# Fitting a minibinder to a nucleotidyltransferase

How can one small protein satisfy a surface that mixes charged, polar and greasy side chains? Covering nonpolar groups pays only if neighboring charges and amides keep suitable partners. The target here is a nucleotidyltransferase family protein from Bacillales, and the binder has 64 residues. Every structure and outcome below is computed, not measured.

Target sequence: MRIHHEEDLLRVVKEDGWMMNILAAVRDLHLPDSWVCAGFVRSKVWDVQHGYTERTPLGDVDVIYYDPGDIREEVEKSWEAQLRSVDPSVPWSVKNQARMHAVNGLAPYSSSTDGMSKFPETATALGLAMDEHGGLRLAAPHGVSDTLNMIVRPSPHFMANPQLHPIYEARVAKKNWRAVWTQLQVLSVLEN

Starting binder: MTEEEEKKVKKEMRKEIKKVMKEAKGLSDEEAKELFKKEFKAFVKYGKKKGVNPDKVLYELFLF

The predicted pose of the binder on its target:
């Protein structure tokens, strides 16, 4: 295990040119409260903890932002198109967290970090952003410990809402992350 | 299927999950789990029948 705390995480990301290019592309959009999150961060940590020297493929690169002043879905698609013109090889996904309550039926989020805190797993609730000087910021509403220790468990939001338990169980079963990252401990709702 | 047909099927699938979530609010933890277990099987089956990936719909509902 090569990442022991948050500083190690930031160091390995800074050394990864592909991740740095993605973070810079998103920074240059100047979106309010924007982060590259979820599998982007989670998979890098798990790759490093398994000693992999090549990045495992990502199905998407998740960009979130928070703009309650313009919640049109076509605006998200416009940002995706701009990112695609910068790097068409990246599977960009852009979602304004200020409109997601209309999609998911929850109370309105107050920030991108608030939306992130309600992702299905604690290990998925991580985001990175780059400042104008190339410095990195980490959003970790549930800390980094579960991700660094390769524990997959429901987020507090999912755990507190029993109707979401089967969604967590179905998601982790379908993702089958242990096929790629054999050291993961995937907890069922009952084991958590 | 056309893009319009896909959007309609996805909208129906999202509406069904939201309806089940609302119904579950009045149930015990065990009852809610059983309701979602049954409804999820139907949800996945319907998505596959219509050619819509159920995981993509869940992604849009719960991750972003």
């Amino acid at each position: 295990m090569r990442i022991h705390h948050e500083e190690d995480l930031l160091r390995v990301v800074k050394e990864d040119g592909w991740m740095m290019n993605i973070l810079a592309a998103v920074r240059d959009l100047h979106l309010p409260d924007s982060w590259v999150c979820a599998g982007f961060v989670r998979s890098k940590v798990w790759d490093v903890q398994h000693g992999y020297t090549e990045r495992t493929p990502l199905g998407d690169v998740d960009v979130i932002y928070y703009d309650p002043g313009d919640i049109r879905e076509e605006v998200e698609k416009s940002w995706e198109a701009q990112l695609r013109s910068v790097d068409p090889s990246v599977p960009w996904s852009v979602k304004n967290q200020a409109r997601m309550h209309a999609v998911n039926g929850l109370a309105p989020y107050s920030s991108s970090t608030d939306g992130m805190s309600k992702f299905p797993e604690t290990a998925t609730a991580l985001g990175l952003a780059m400042d104008e000087h190339g410095g990195l910021r980490l959003a970790a509403p549930h800390g980094v410990s579960d991700t660094l220790n390769m524990i997959v468990r429901p987020s507090p939001h999912f755990m507190a809402n029993p109707q979401l338990h089967p969604i967590y169980e179905a998601r982790v079963a379908k993702k089958n992350w242990r096929a790629v990252w054999t050291q993961l401990q995937v907890l069922s709702v009952l084991e958590n | 299927m056309t893009e319009e047909e896909e959007k309609k099927v996805k909208k129906e699938m999202r509406k069904e999950i939201k309806k089940v979530m609302k119904e579950a609010k009045g149930l015990s933890d065990e009852e809610a789990k059983e309701l979602f277990k049954k409804e999820f099987k139907a949800f996945v089956k319907y998505g596959k029948k219509k050619g819509v990936n159920p995981d993509k719909v869940l992604y849009e509902l719960f991750l972003f």

## 1. F64R

The starting design has no reliable docked position, so its terminal Phe64 has no assignable partners. What does arginine do there?

Prediction: The mutant is inferior by the score. Its placement is also uncertain, so contacts offer no explanation.

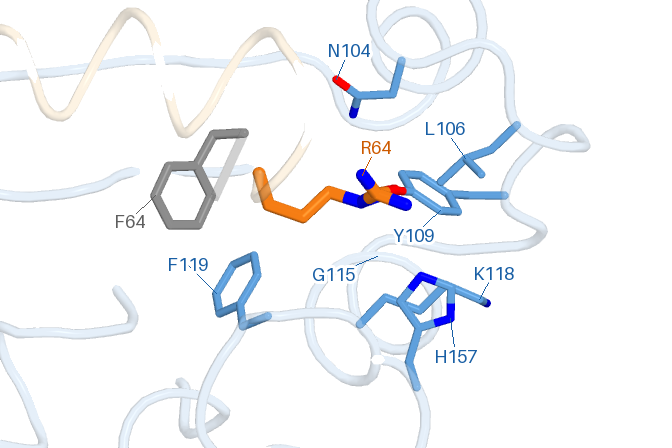
F64R near target Lys118 and Phe119, with the old side chain gray, the new one orange and target residues blue. Here and below, any dashes link polar atoms that lie close in one sampled model; the text follows the consensus of the predictions, so the two can differ.

## 2. Y59L

Binder Tyr59, in helix 3, likewise lacks dependable contacts. How does leucine compare?

Prediction: Binding is expected to weaken. The binder still has no settled position, and the starting design stays.

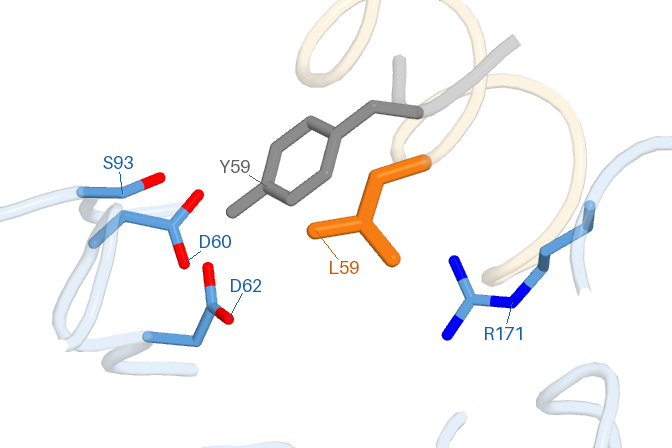
Y59L with target Asp60, Asp62, Ser93 and Arg171.

## 3. Y59K + L61M + F64V

None of these binder residues, two in helix 3 and one in the tail, has established partners. What follows from swapping them together?

Prediction: The mutant is far superior by the score and becomes the best design so far. Lys59 forms salt bridges with target Asp60 and Asp62. Met61 lies against Val103 and Asn104, with a backbone hydrogen bond to the latter, and Val64 meets Lys95. Charge pairing plausibly helps anchor the binder, but no single swap can take the credit.

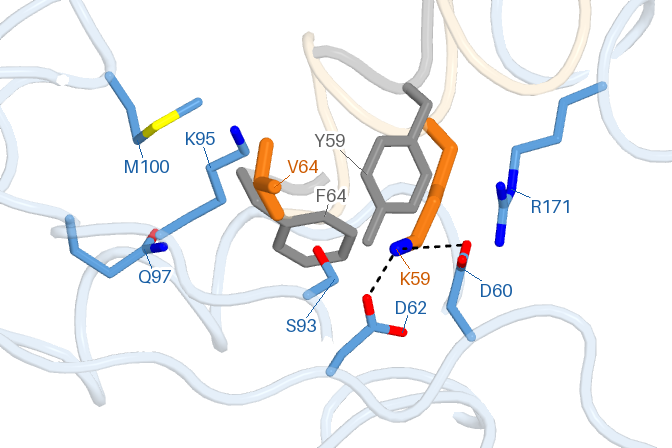
F64V and Y59K with target Asp60, Asp62, Lys95 and their neighbors.

## 4. K25R

Binder Lys25, in a loop, rests against target Gln163. Does the kind of positive group matter?

Prediction: The swap is harmless by the score, but is not kept. Arg25 only grazes Gln163, suggesting that this contact contributes little.

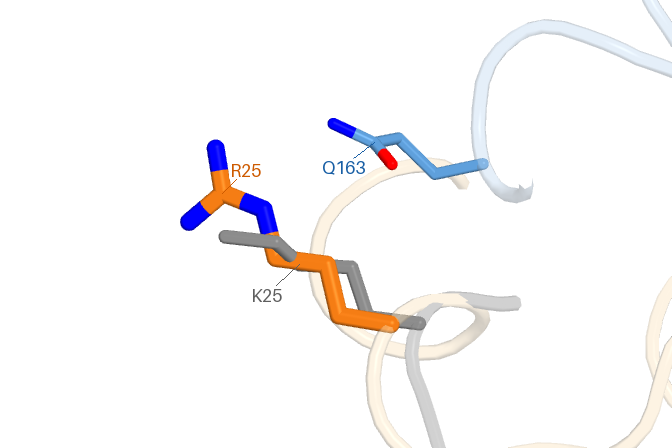
K25R beside target Gln163.

## 5. F36M

Binder Phe36, in helix 2, covers target Pro166, Ile167 and Ala170. What happens when its ring becomes a flexible chain?

Prediction: The swap is predicted to strengthen binding greatly and is carried forward. Met36 contacts Gln163 and Pro166, while binder Lys33 gains Pro162 and His165, and Lys37 gains Pro166. The more pliable side chain may let helix 2 settle more fully against the target.

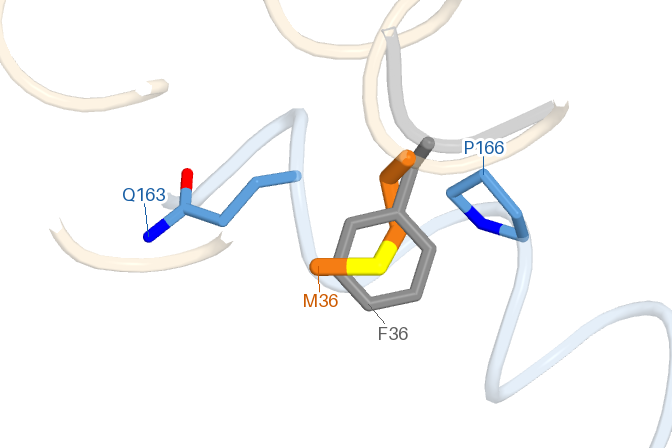
F36M with target Gln163 and Pro166, the old binder laid onto the new pose.

## 6. K33D

Binder Lys33 now lies along target Pro162 and His165. What does reversing its charge do?

Prediction: The mutant is predicted to bind far more weakly. Asp33 loses both partners and just brushes Pro166. A short carboxylate is probably costly to strip of water beside these prolines, and offers them little nonpolar surface.

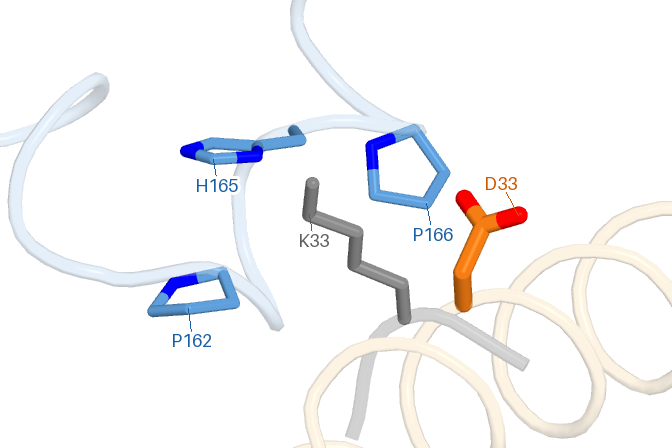
K33D with target Pro162, His165 and Pro166.

## 7. K18L

Binder Lys18, in helix 1, hydrogen-bonds to the backbone of target Ala102 and touches Asn104 and Gly105. How does leucine fare?

Prediction: The swap is predicted to be harmful. Leu18 keeps only Asn104, and binder Ala24 loses Gln163. Leucine's side chain cannot donate a hydrogen bond, which likely explains the decline.

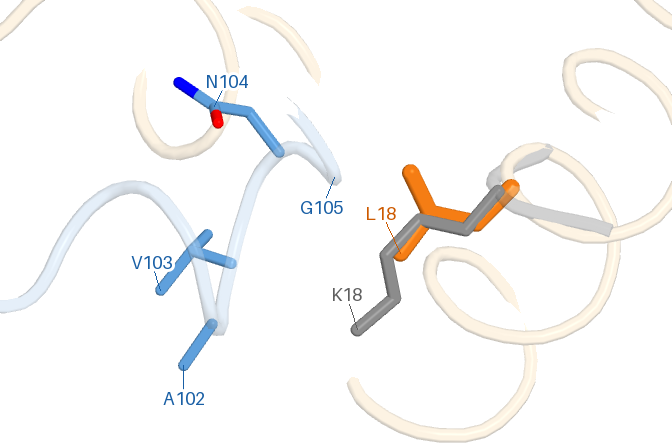
K18L with target Ala102, Val103, Asn104 and Gly105.

## 8. A32N

Binder Ala32, in helix 2, sits at the edge of contact with target Pro162 and Gln163. What comes of a larger, polar residue?

Prediction: The mutant is far inferior by the score. Yet Asn32 presses against both residues and hydrogen-bonds to the Gln163 backbone, so the contacts do not explain the loss. Crowding, or asparagine's poor helix propensity, may be responsible.

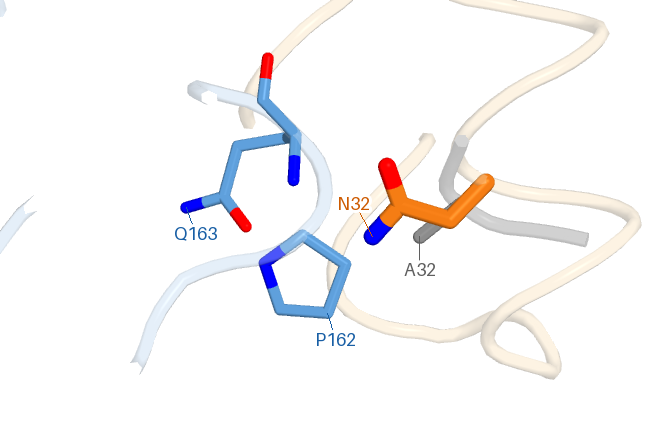
A32N with target Pro162 and Gln163.

## 9. K59D + M61L + F62V

In helix 3, Lys59 pairs with target Asp60 and Asp62, Met61 engages Val103 and Asn104, and Phe62 contacts Asn104, Phe158, Leu164 and Ile167. What if all three change?

Prediction: Modelled binding weakens sharply. Asp59 pairs with Arg171 and Lys175 instead, Leu61 scarcely reaches its partners, and Val62 touches Pro120, Phe158 and Arg171. Binder Asp55 also loses its salt bridge to Lys174. The new ion pairs apparently cannot offset the losses, though the blame cannot be divided among the swaps.

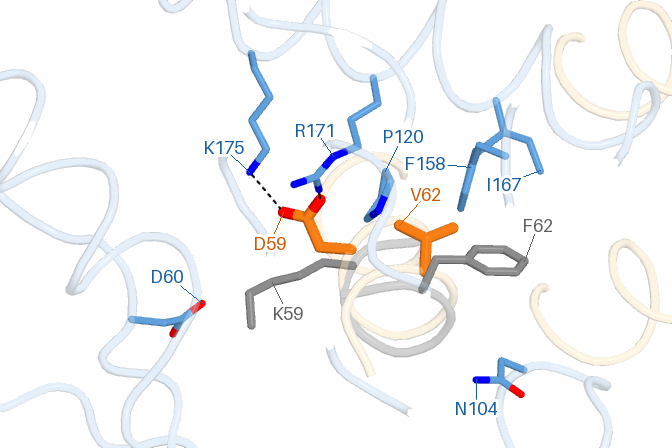
F62V and K59D with target Asp60, Phe158, Arg171, Lys175 and nearby residues.

## 10. E60W

Binder Glu60, in helix 3, makes only glancing contact with target Met100 and Val103. What does a large aromatic do here?

Prediction: The mutant is predicted to bind more weakly. Trp60 makes the same marginal contacts, so it may simply trade a well-solvated charge for an exposed greasy ring.

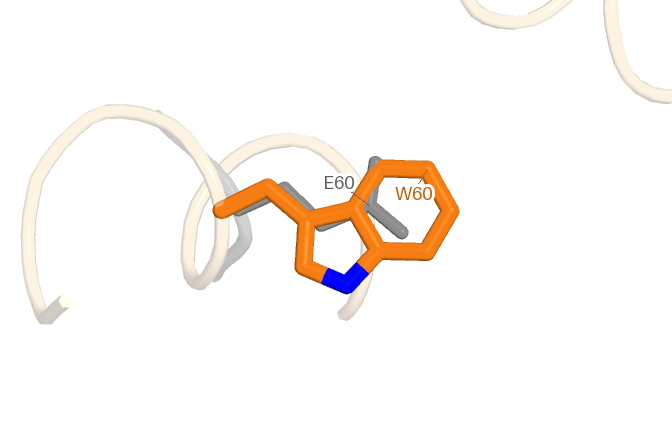
E60W, with no target residue close enough to be drawn.

## 11. F40Y

Binder Phe40, in helix 2, leans on target Ala170. What does adding a hydroxyl change?

Prediction: The swap is predicted to be helpful, giving a new best design so far. Tyr40 still leans on Ala170, with no new hydrogen bond to the target. Binder Val64 shifts from Asp62 and Ile64 toward Met100, but the contacts give no clear reason for the gain.

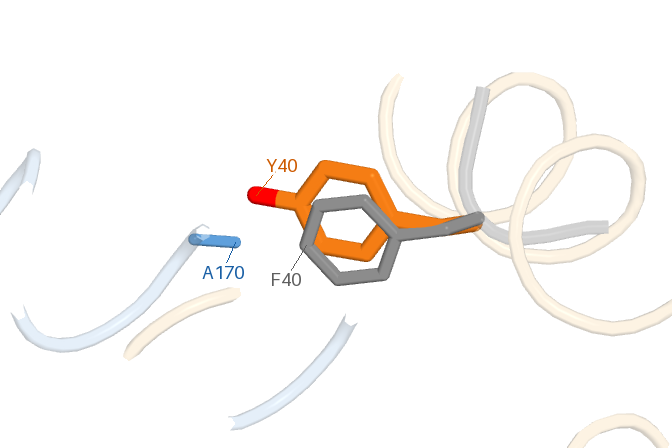
F40Y beside target Ala170.

## 12. K33H

Binder Lys33 still contacts target Pro162 and His165. How does an imidazole ring compare?

Prediction: The score is essentially unchanged, and lysine stays. His33 packs against Pro166 instead. Since histidine also gives up both original partners, aspartate's penalty more likely reflects its charge or poor packing than the loss of those particular contacts.

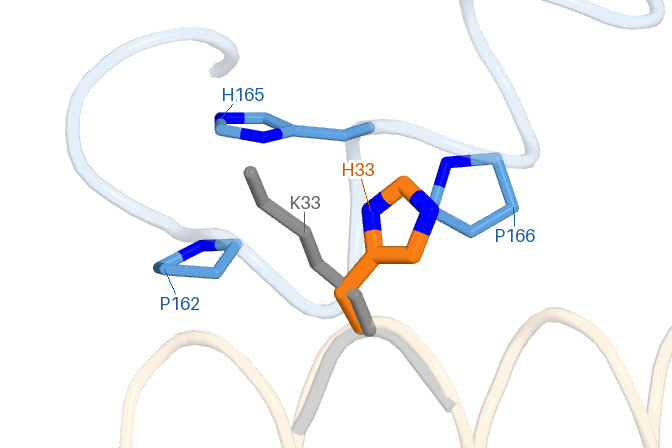
K33H with target Pro162, His165 and Pro166.

## 13. V64F

Binder Val64 touches target Lys95 and Met100 and makes a backbone hydrogen bond with Gln97. What happens if phenylalanine returns?

Prediction: Expected binding is about the same, so valine remains. Phe64 keeps Lys95 and Met100, adds Asp62 and Ile64, and hydrogen-bonds to the Tyr109 backbone instead. The tail seems to accommodate either size, hinting that F64V was not the key to mutant 3.

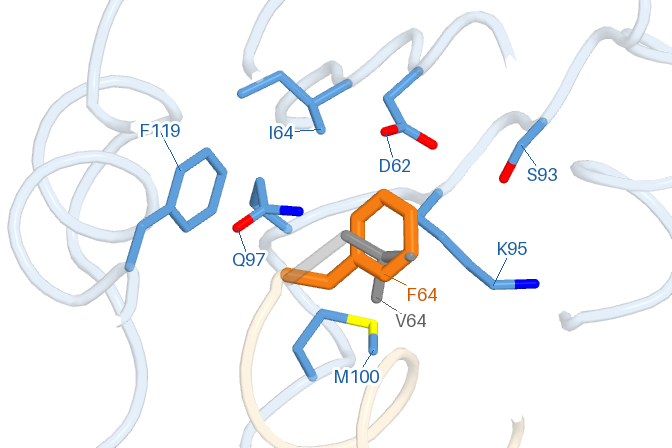
V64F with target Asp62, Ile64, Lys95, Gln97, Met100 and their neighbors.

## 14. A24S

Binder Ala24, in helix 1, nestles against target Gln163. Does a small polar group make a difference?

Prediction: The swap is predicted to be neutral and is not adopted. Ser24 keeps the contact without adding a hydrogen bond to the target, so either small residue appears to fit.

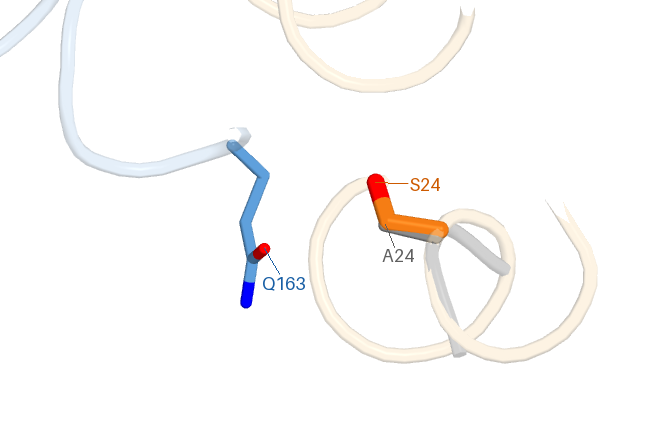
A24S beside target Gln163.

## 15. Y40I

Binder Tyr40 rests on target Ala170. How does a branched aliphatic residue compare?

Prediction: The two are about level by the score, and tyrosine stays. Ile40 contacts Pro166 and Ile167 instead, suggesting that this patch can be covered without a ring or hydroxyl.

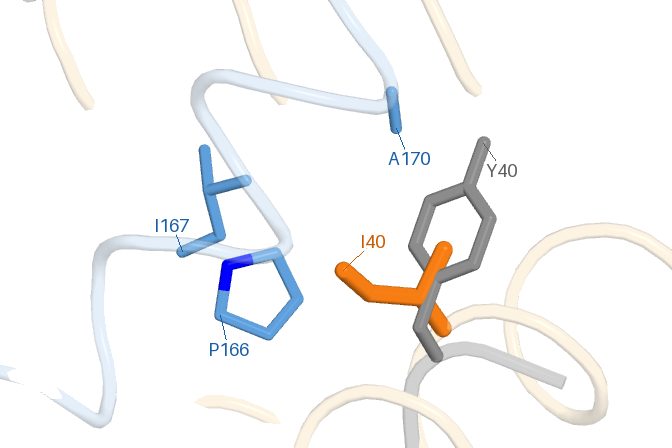
Y40I with target Pro166, Ile167 and Ala170.

## What this target wants

The best design overall is mutant 11, carrying F36M + F40Y + Y59K + L61M + F64V. It is far superior to the start by the score, and its interface is predicted with confidence.

Final binder: MTEEEEKKVKKEMRKEIKKVMKEAKGLSDEEAKELMKKEYKAFVKYGKKKGVNPDKVLKEMFLV

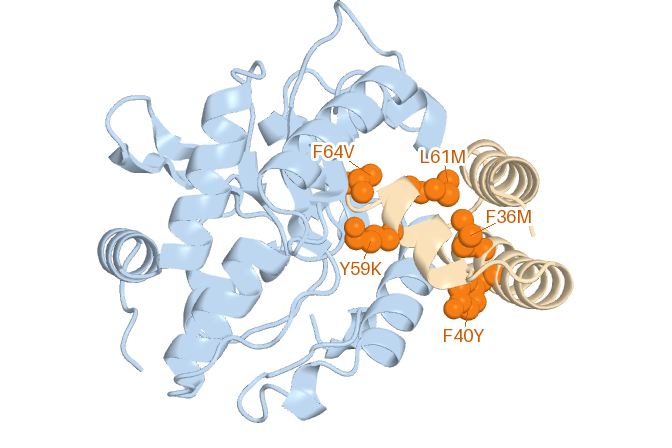
The final complex, with the target pale blue, the binder pale orange and side chains that differ from the start as orange spheres.

In binder helix 3, the predictions favor Lys59 facing target Asp60 and Asp62, Met61 against Val103 and Asn104, and aromatic Phe62 against Phe158, Leu164 and Ile167. These residues are supported as a group rather than individually. Binder Asp55 adds a salt bridge to Lys174.

Along the target stretch from Pro162 to Ala170, they favor flexible methionine at binder position 36, small alanine at 32, lysine or histidine at 33, and tyrosine or isoleucine at 40. Position 18 appears to need a long hydrogen-bond donor for the target's Ala102 backbone. Positions 24, 25 and 64 tolerate the conservative alternatives tried.

The predictions argue against Asp33, Asn32, Leu18, Trp60 and the combination K59D + M61L + F62V in the binder. As Asn32 and Phe64 show, extra contacts alone do not ensure tighter predicted binding.